Engineer: The target is a DUF2642 domain-containing protein from Dyadobacter.

Target sequence: MSKRLVRISSTQLSAQLQSLVKQEITAVLNNGKTYFGTLASFNENSLVIEDTRSHPHTLVISELYEVVYDANSALNINS

Starting minibinder: DDDDDDDDDDDDLYVLTFKKPKQRAYHGHIYKYAKRELGGASDKKVYKYIRKLSDKQLDAIIKAIEAQ

Here is the predicted structure of the unmutated complex.
């Protein structure tokens, strides 16, 4: 169910963000704050995560500790 | 109903700060746990509930999720 968390360090993040667009992710910042939501978009400097109320948050990638996604949400099972 | 008085409802309400990296990584599953505990309450109530969980309660929730 939820044991499929994949943790991506900030240094490896840019290569994997494209595959995470429209997926549920958790962004963990270096200061310990966490954002959970759907990755809406990104560029080389920042990403936009929409929280559970679909409110956008723009996060600076250089301030991220890691991004975490649930492999279940990444499976894209057409149900 | 008039439960939408959102004086605590800012971006930081939906931003959780946890002591442990594993707790931080489980933000989404903790949200879904709390949503279910509250019978599908508003996300404002869900996040307020999560913010009141102790470190021990958070760890217990995570262990239960991992055991499934």

Analyst: Every structure and binding outcome here is a computational prediction, not a measurement.

Engineer: Could Ala25Gln with Tyr47Val cost the binder some of its grip?

Analyst: Yes, the predicted grip loosens. In the binder's first helix, Gln25 keeps alanine's contact with target Val68, reaches Arg7 and hydrogen-bonds to Glu66. In its second helix, Val47 loses tyrosine's light touch on target Phe36 and Thr52. Either substitution could be responsible.

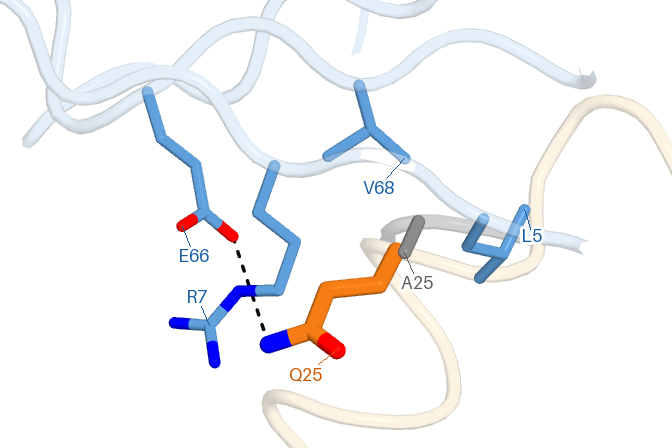
Ala25Gln near target Arg7, Glu66 and Val68, with the old side chain gray, the new one orange and target residues blue. Each close-up shows one of several predicted models, with close polar atoms joined by dashes; the text counts only contacts that most of the models share.

Engineer: Is Leu16Glu with Glu66Phe an improvement or a regression?

Analyst: A large predicted regression, with no reliable placement on the target. Binder Leu16, in a loop, pairs its backbone with target Thr34, while binder Glu66, in the third helix, has no lasting contact. The cause is unclear.

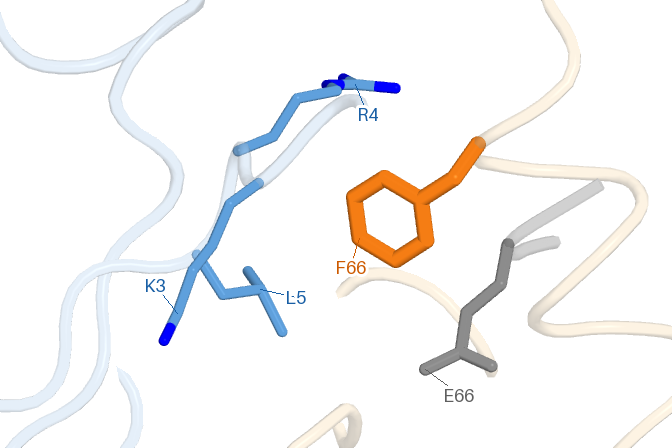
The binder's Glu66Phe, with target Lys3, Arg4 and Leu5.

Engineer: I'm considering ordering Ala25Ser with Tyr47Gly. Does it bind better or worse?

Analyst: Worse, the prediction says. Binder Ser25 trades packing against target Val68 for a hydrogen bond to Glu66, and Gly47 no longer reaches the target. Glycine may also destabilize the second helix.

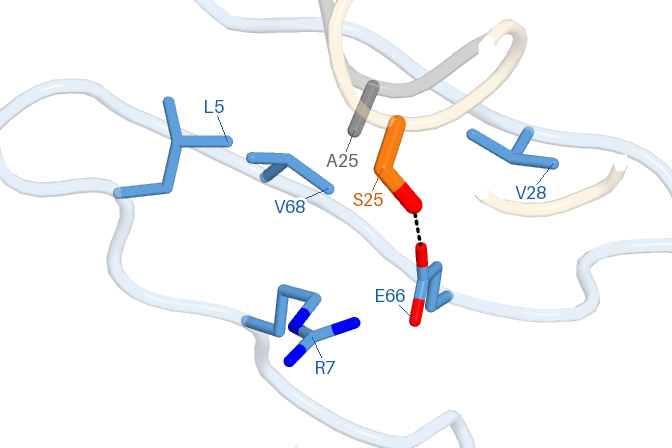
Ala25Ser beside target Arg7, Glu66 and Val68.

Engineer: Weaker or stronger: the binder with Tyr31Lys and Tyr47Phe?

Analyst: Much weaker in the model, with no dependable bound arrangement. Binder Tyr31, in the first helix, rests against target Phe36 and Thr52. Lysine plausibly replaces that aromatic surface poorly, though the other substitution may contribute.

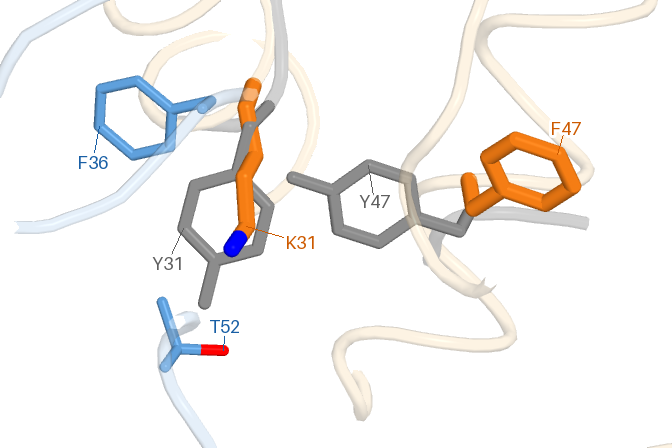
Tyr31Lys and Tyr47Phe, with target Phe36 and Thr52.

Engineer: Could Val15Ile with Asp43Pro loosen the grip?

Analyst: No, the predicted grip tightens, and this candidate becomes the incumbent, the design to build on. Binder Ile15 keeps valine's loop contacts with target Lys33 and Tyr35 while offering more nonpolar surface. In the second helix, Pro43 lies against target Thr52, where aspartate made a hydrogen bond. Better packing at either site could explain the gain.

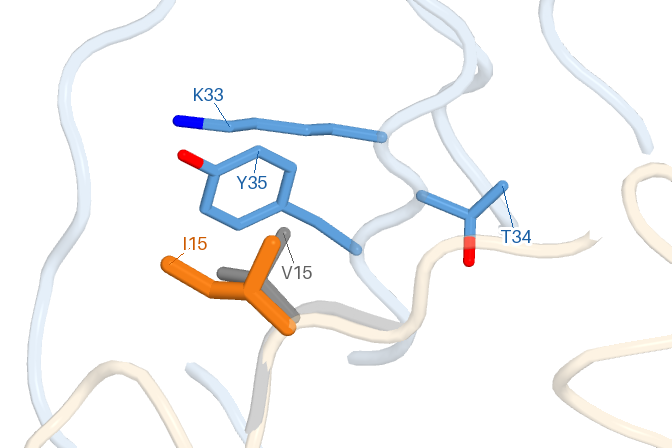
Val15Ile beside target Lys33, Thr34 and Tyr35.

Engineer: Does Gly28Asn with Lys32Met improve on that incumbent or fall behind?

Analyst: It falls far behind in predicted binding, and its placement is uncertain. In the incumbent's first helix, Gly28 hydrogen-bonds through its backbone to target Thr26, and Lys32 forms a salt bridge with target Glu24. Asparagine may crowd that close approach, and methionine cannot supply the charge.

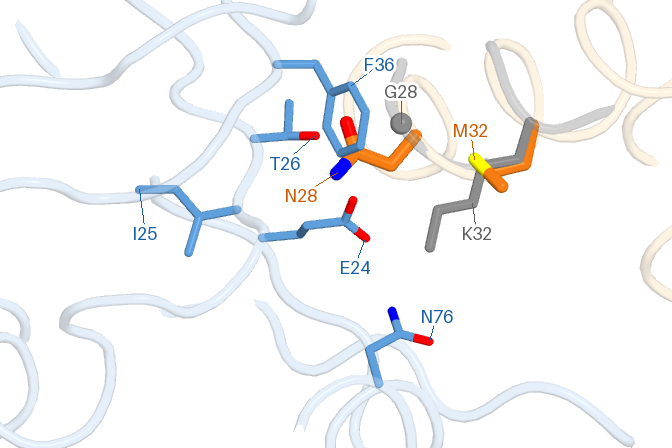
Gly28Asn and Lys32Met laid onto the earlier design's pose, near target Glu24 and Thr26.

Engineer: Should I expect better or worse binding from Leu16Tyr with Gln68Arg?

Analyst: Far worse, as modelled. Binder Tyr16 retains the backbone bonds to target Thr34, but binder His27 loses its bond to that residue's backbone. At the binder's tail, Arg68 gives up a glancing contact with target Lys3. These small changes hardly explain the drop.

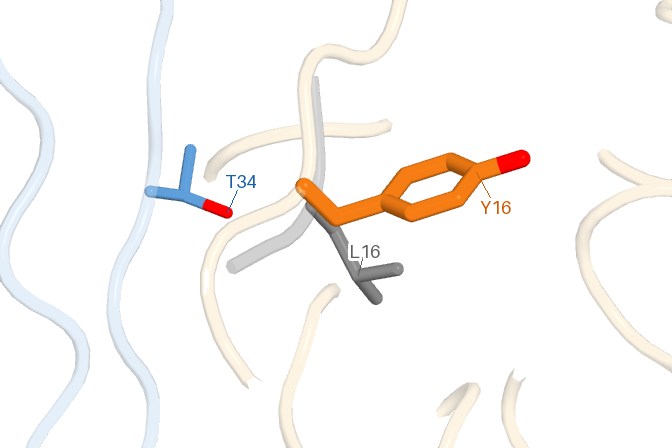
Leu16Tyr next to target Thr34.

Engineer: Weaker or stronger with Ala25Ser and Tyr47Leu?

Analyst: Much weaker by prediction, with no convincing docked position. The incumbent's Ala25 meets target Arg7, and its Tyr47 grazes target Phe36 and Thr52. Changing these positions together has failed repeatedly, without revealing which matters.

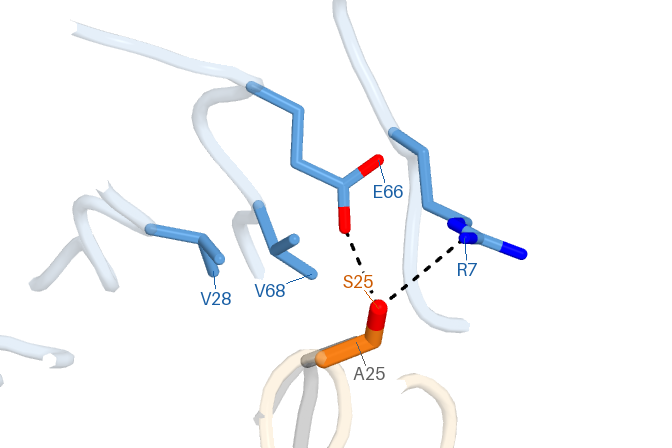
Ala25Ser, with target Arg7, Val28, Glu66 and Val68.

Engineer: Could Leu16Met with His29Leu weaken the hold?

Analyst: No, the computed hold strengthens, and both are carried forward. Binder Met16 preserves the backbone bonds to target Thr34. In the first helix, Leu29 gives up histidine's hydrogen bond to target Asp70 but still touches Leu5 and Asp70, and adds Arg4. That patch may value packing above the polar bond.

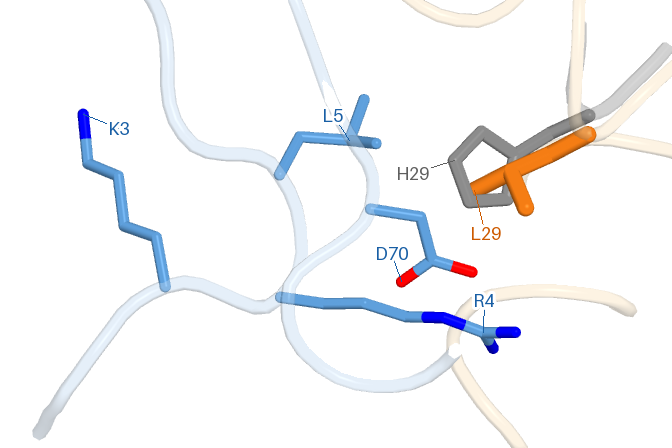
His29Leu among target Arg4, Leu5 and Asp70.

Engineer: Is His27Tyr with Ile65Trp a step forward or back?

Analyst: A long step back in predicted binding. In the first helix, Tyr27 stays against target Thr34, Tyr35 and Phe36 but loses histidine's Thr26 contact and Thr34 hydrogen bond. In the third, Trp65 meets target Lys3, whereas isoleucine brushed Arg4. Binder Leu29 also loses target Arg4, so the added bulk may disturb the fit.

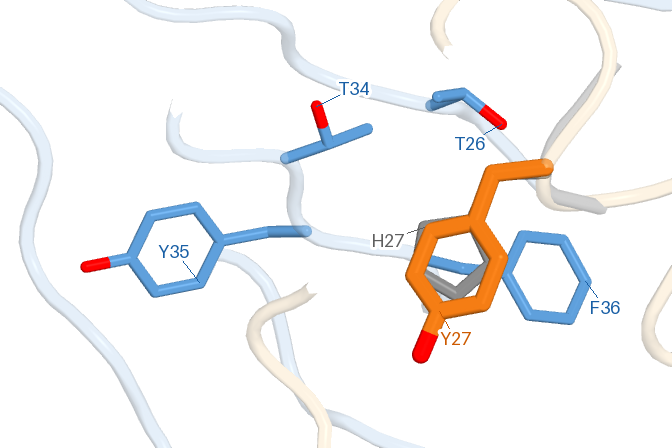
His27Tyr beside target Thr26, Thr34, Tyr35 and Phe36.

Engineer: If I order Ala25Leu with His27Arg, is binding better or worse?

Analyst: Predicted binding drops sharply. Binder Leu25 settles against target Arg7, replacing alanine's several faint contacts. Binder Arg27 keeps the hydrogen bond to target Thr34 but loses Tyr35. A long, charged side chain may suit this partly aromatic patch poorly, or leucine may be too large.

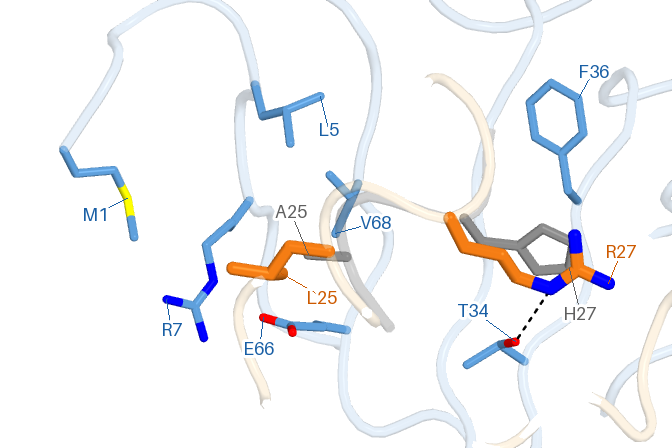
His27Arg and Ala25Leu, with target Arg7, Thr34 and Phe36.

Engineer: Weaker or stronger: Leu29His with Lys44Ala?

Analyst: Weaker, in the prediction. Binder His29 recovers its hydrogen bond to target Asp70 and loses Arg4. Position 44, in the second helix, has no stable target contact either way, which suggests that leucine is preferable at 29.

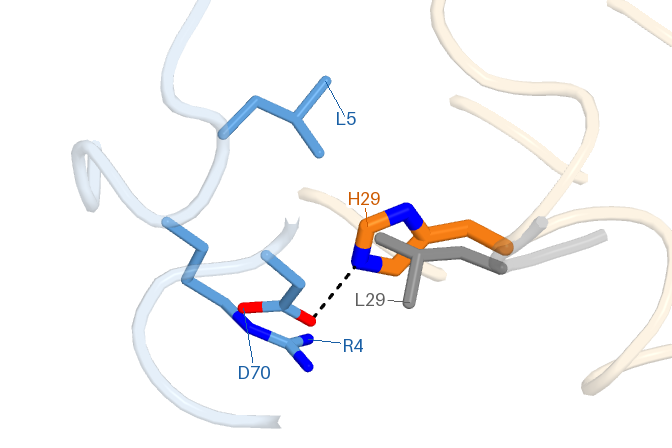
Leu29His near target Arg4, Leu5 and Asp70.

Engineer: Could Asp1Ser with His27Leu cost some grip?

Analyst: No, the modelled grip tightens, making this the incumbent. Binder position 1 has no steady contact before or after. Binder Leu27 lies against target Thr34, Tyr35 and Phe36, without histidine's Thr34 hydrogen bond or Thr26 contact. A compact hydrophobic side chain probably fits better, although its effect is not isolated.

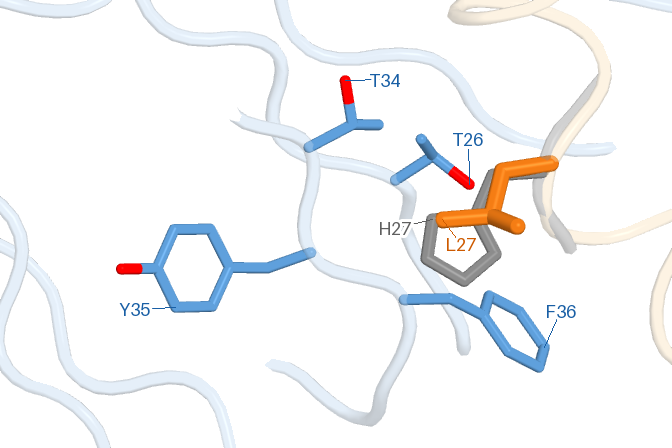
His27Leu beside target Thr34, Tyr35 and Phe36.

Engineer: Is Tyr14Asp with Ala25Ile an improvement or a regression?

Analyst: A large computed regression. The binder loop loses Tyr14's packing against target Arg53 and puts Asp14 near target Asp51, where like charges may repel. Binder Asp11 also loses its salt bridge to target Arg53. Binder Ile25 adds target Leu5 and Val68 to alanine's Arg7 contact, without rescuing the candidate.

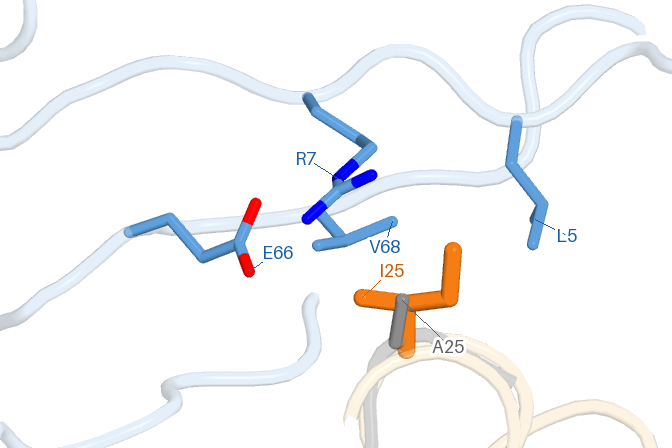
Ala25Ile among target Leu5, Arg7 and Val68.

Engineer: Would ordering Met16His with Leu29Gly get me a better or worse binder?

Analyst: A far worse one, by prediction. Binder His16 maintains the backbone pairing with target Thr34, but Gly29 loses leucine's contacts with target Arg4, Leu5 and Asp70. Lost packing and a more flexible helix are plausible causes.

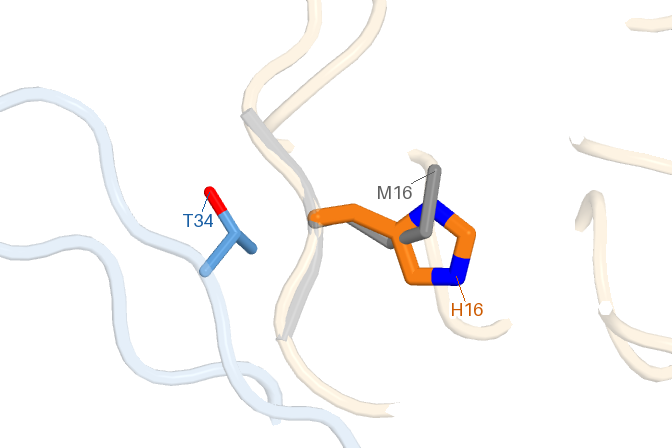
Met16His next to target Thr34.

Engineer: Weaker or stronger with Ala25Leu and Gly28Arg?

Analyst: Much weaker as computed, with no trustworthy pose. The incumbent's Ala25 touches target Arg7, and its Gly28 backbone bonds to target Thr26. Both candidates that add a side chain at 28 fare badly, suggesting little room, though each carries another substitution.

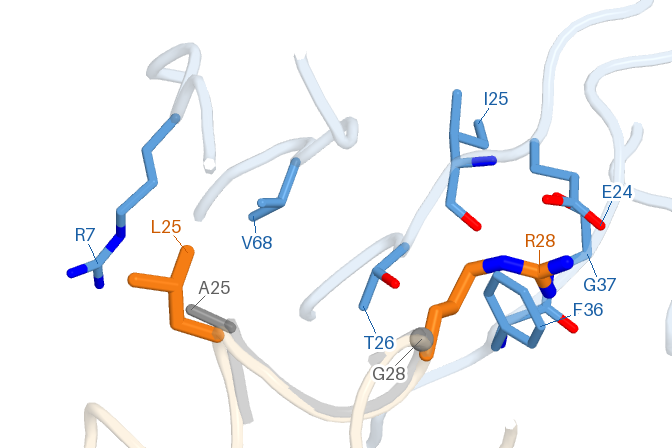
Gly28Arg and Ala25Leu laid onto the earlier design's pose, near target Arg7, Thr26 and Phe36.

Engineer: Could Arg24Met with Ala25Val loosen the hold?

Analyst: No, the predicted hold is about the same, and the incumbent stays. In the first helix, Met24 touches target Val28 and Gly32 just as arginine does, so the charge may be dispensable. Binder Val25 keeps target Arg7 and adds Val68, with no evident benefit.

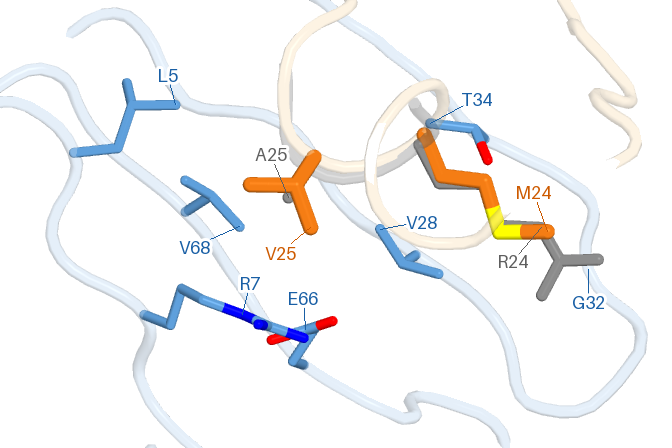
Ala25Val and Arg24Met, with target Arg7, Val28, Gly32 and Val68.

Engineer: Is Leu27Phe with Pro43Phe a gain or a loss?

Analyst: A large loss in predicted binding. Binder Phe27 keeps leucine's contacts with target Thr34, Tyr35 and Phe36. Binder Phe43 meets target Arg53 instead of Thr52, and binder Asp11 loses its salt bridge to that arginine. Either ring might be too bulky.

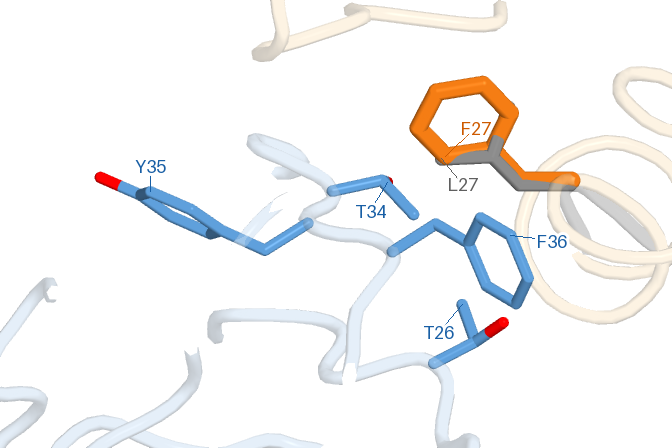
Leu27Phe beside target Thr34, Tyr35 and Phe36.

Engineer: I'm weighing an order for Asp11Asn with Met16Gln. Better or worse?

Analyst: Neither; expected binding is about level, so the incumbent remains. In the binder loop, Asn11 replaces the salt bridge to target Arg53 with a hydrogen bond and touches target His57, which may compensate. Binder Gln16 keeps the backbone pairing with target Thr34.

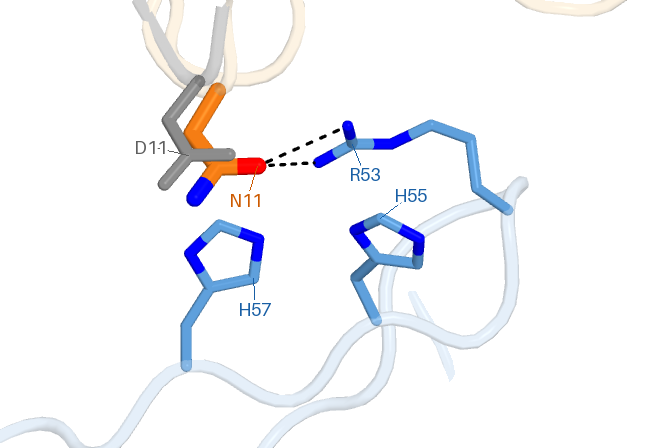
Asp11Asn near target Arg53, His55 and His57.

Engineer: Which design comes out best overall?

Analyst: The one carrying Asp1Ser, Val15Ile, Leu16Met, His27Leu, His29Leu and Asp43Pro. It is predicted to bind far better than the start, with a confidently modelled interface.

Final sequence: SDDDDDDDDDDDLYIMTFKKPKQRAYLGLIYKYAKRELGGASPKKVYKYIRKLSDKQLDAIIKAIEAQ

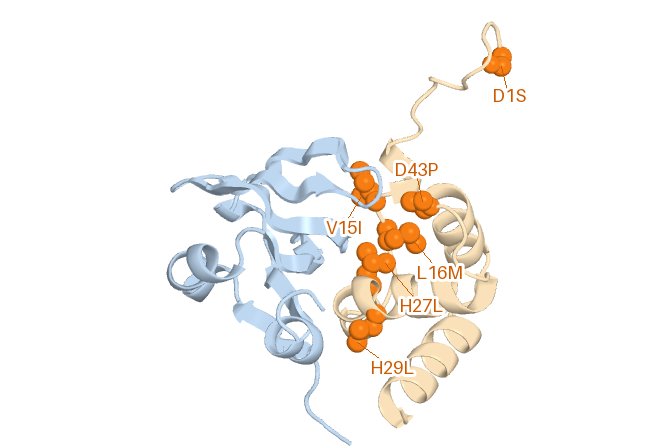
The final complex, with the target pale blue, the binder pale orange and side chains that differ from the start as orange spheres.

Engineer: What does this target want from a binder?

Analyst: The substitutions come in pairs, so individual preferences are inferences. Along the binder's first helix, the predictions favor leucine at 27 against target Thr34, Tyr35 and Phe36, and leucine at 29 against target Arg4, Leu5 and Asp70. They favor keeping Gly28 close to target Thr26, Tyr31 against target Phe36, and Lys32 paired with target Glu24. Position 25 seems best kept small, as alanine or valine, while 24 accepts arginine or methionine.

Elsewhere, they favor binder Ile15 against target Lys33 and Tyr35, backbone pairing from position 16 to target Thr34, and Pro43 against target Thr52. Target Arg53 appears well served by binder Tyr14 and by aspartate or asparagine at 11.

The predictions argue against aromatic rings or arginine at binder position 27, any side chain at 28, glycine at 29, lysine at 31 and a negative charge at 14. Every candidate replacing binder Tyr47 also falls behind, despite its light contact. Overall, they favor snug, moderately sized nonpolar side chains over extra bulk or additional hydrogen bonds.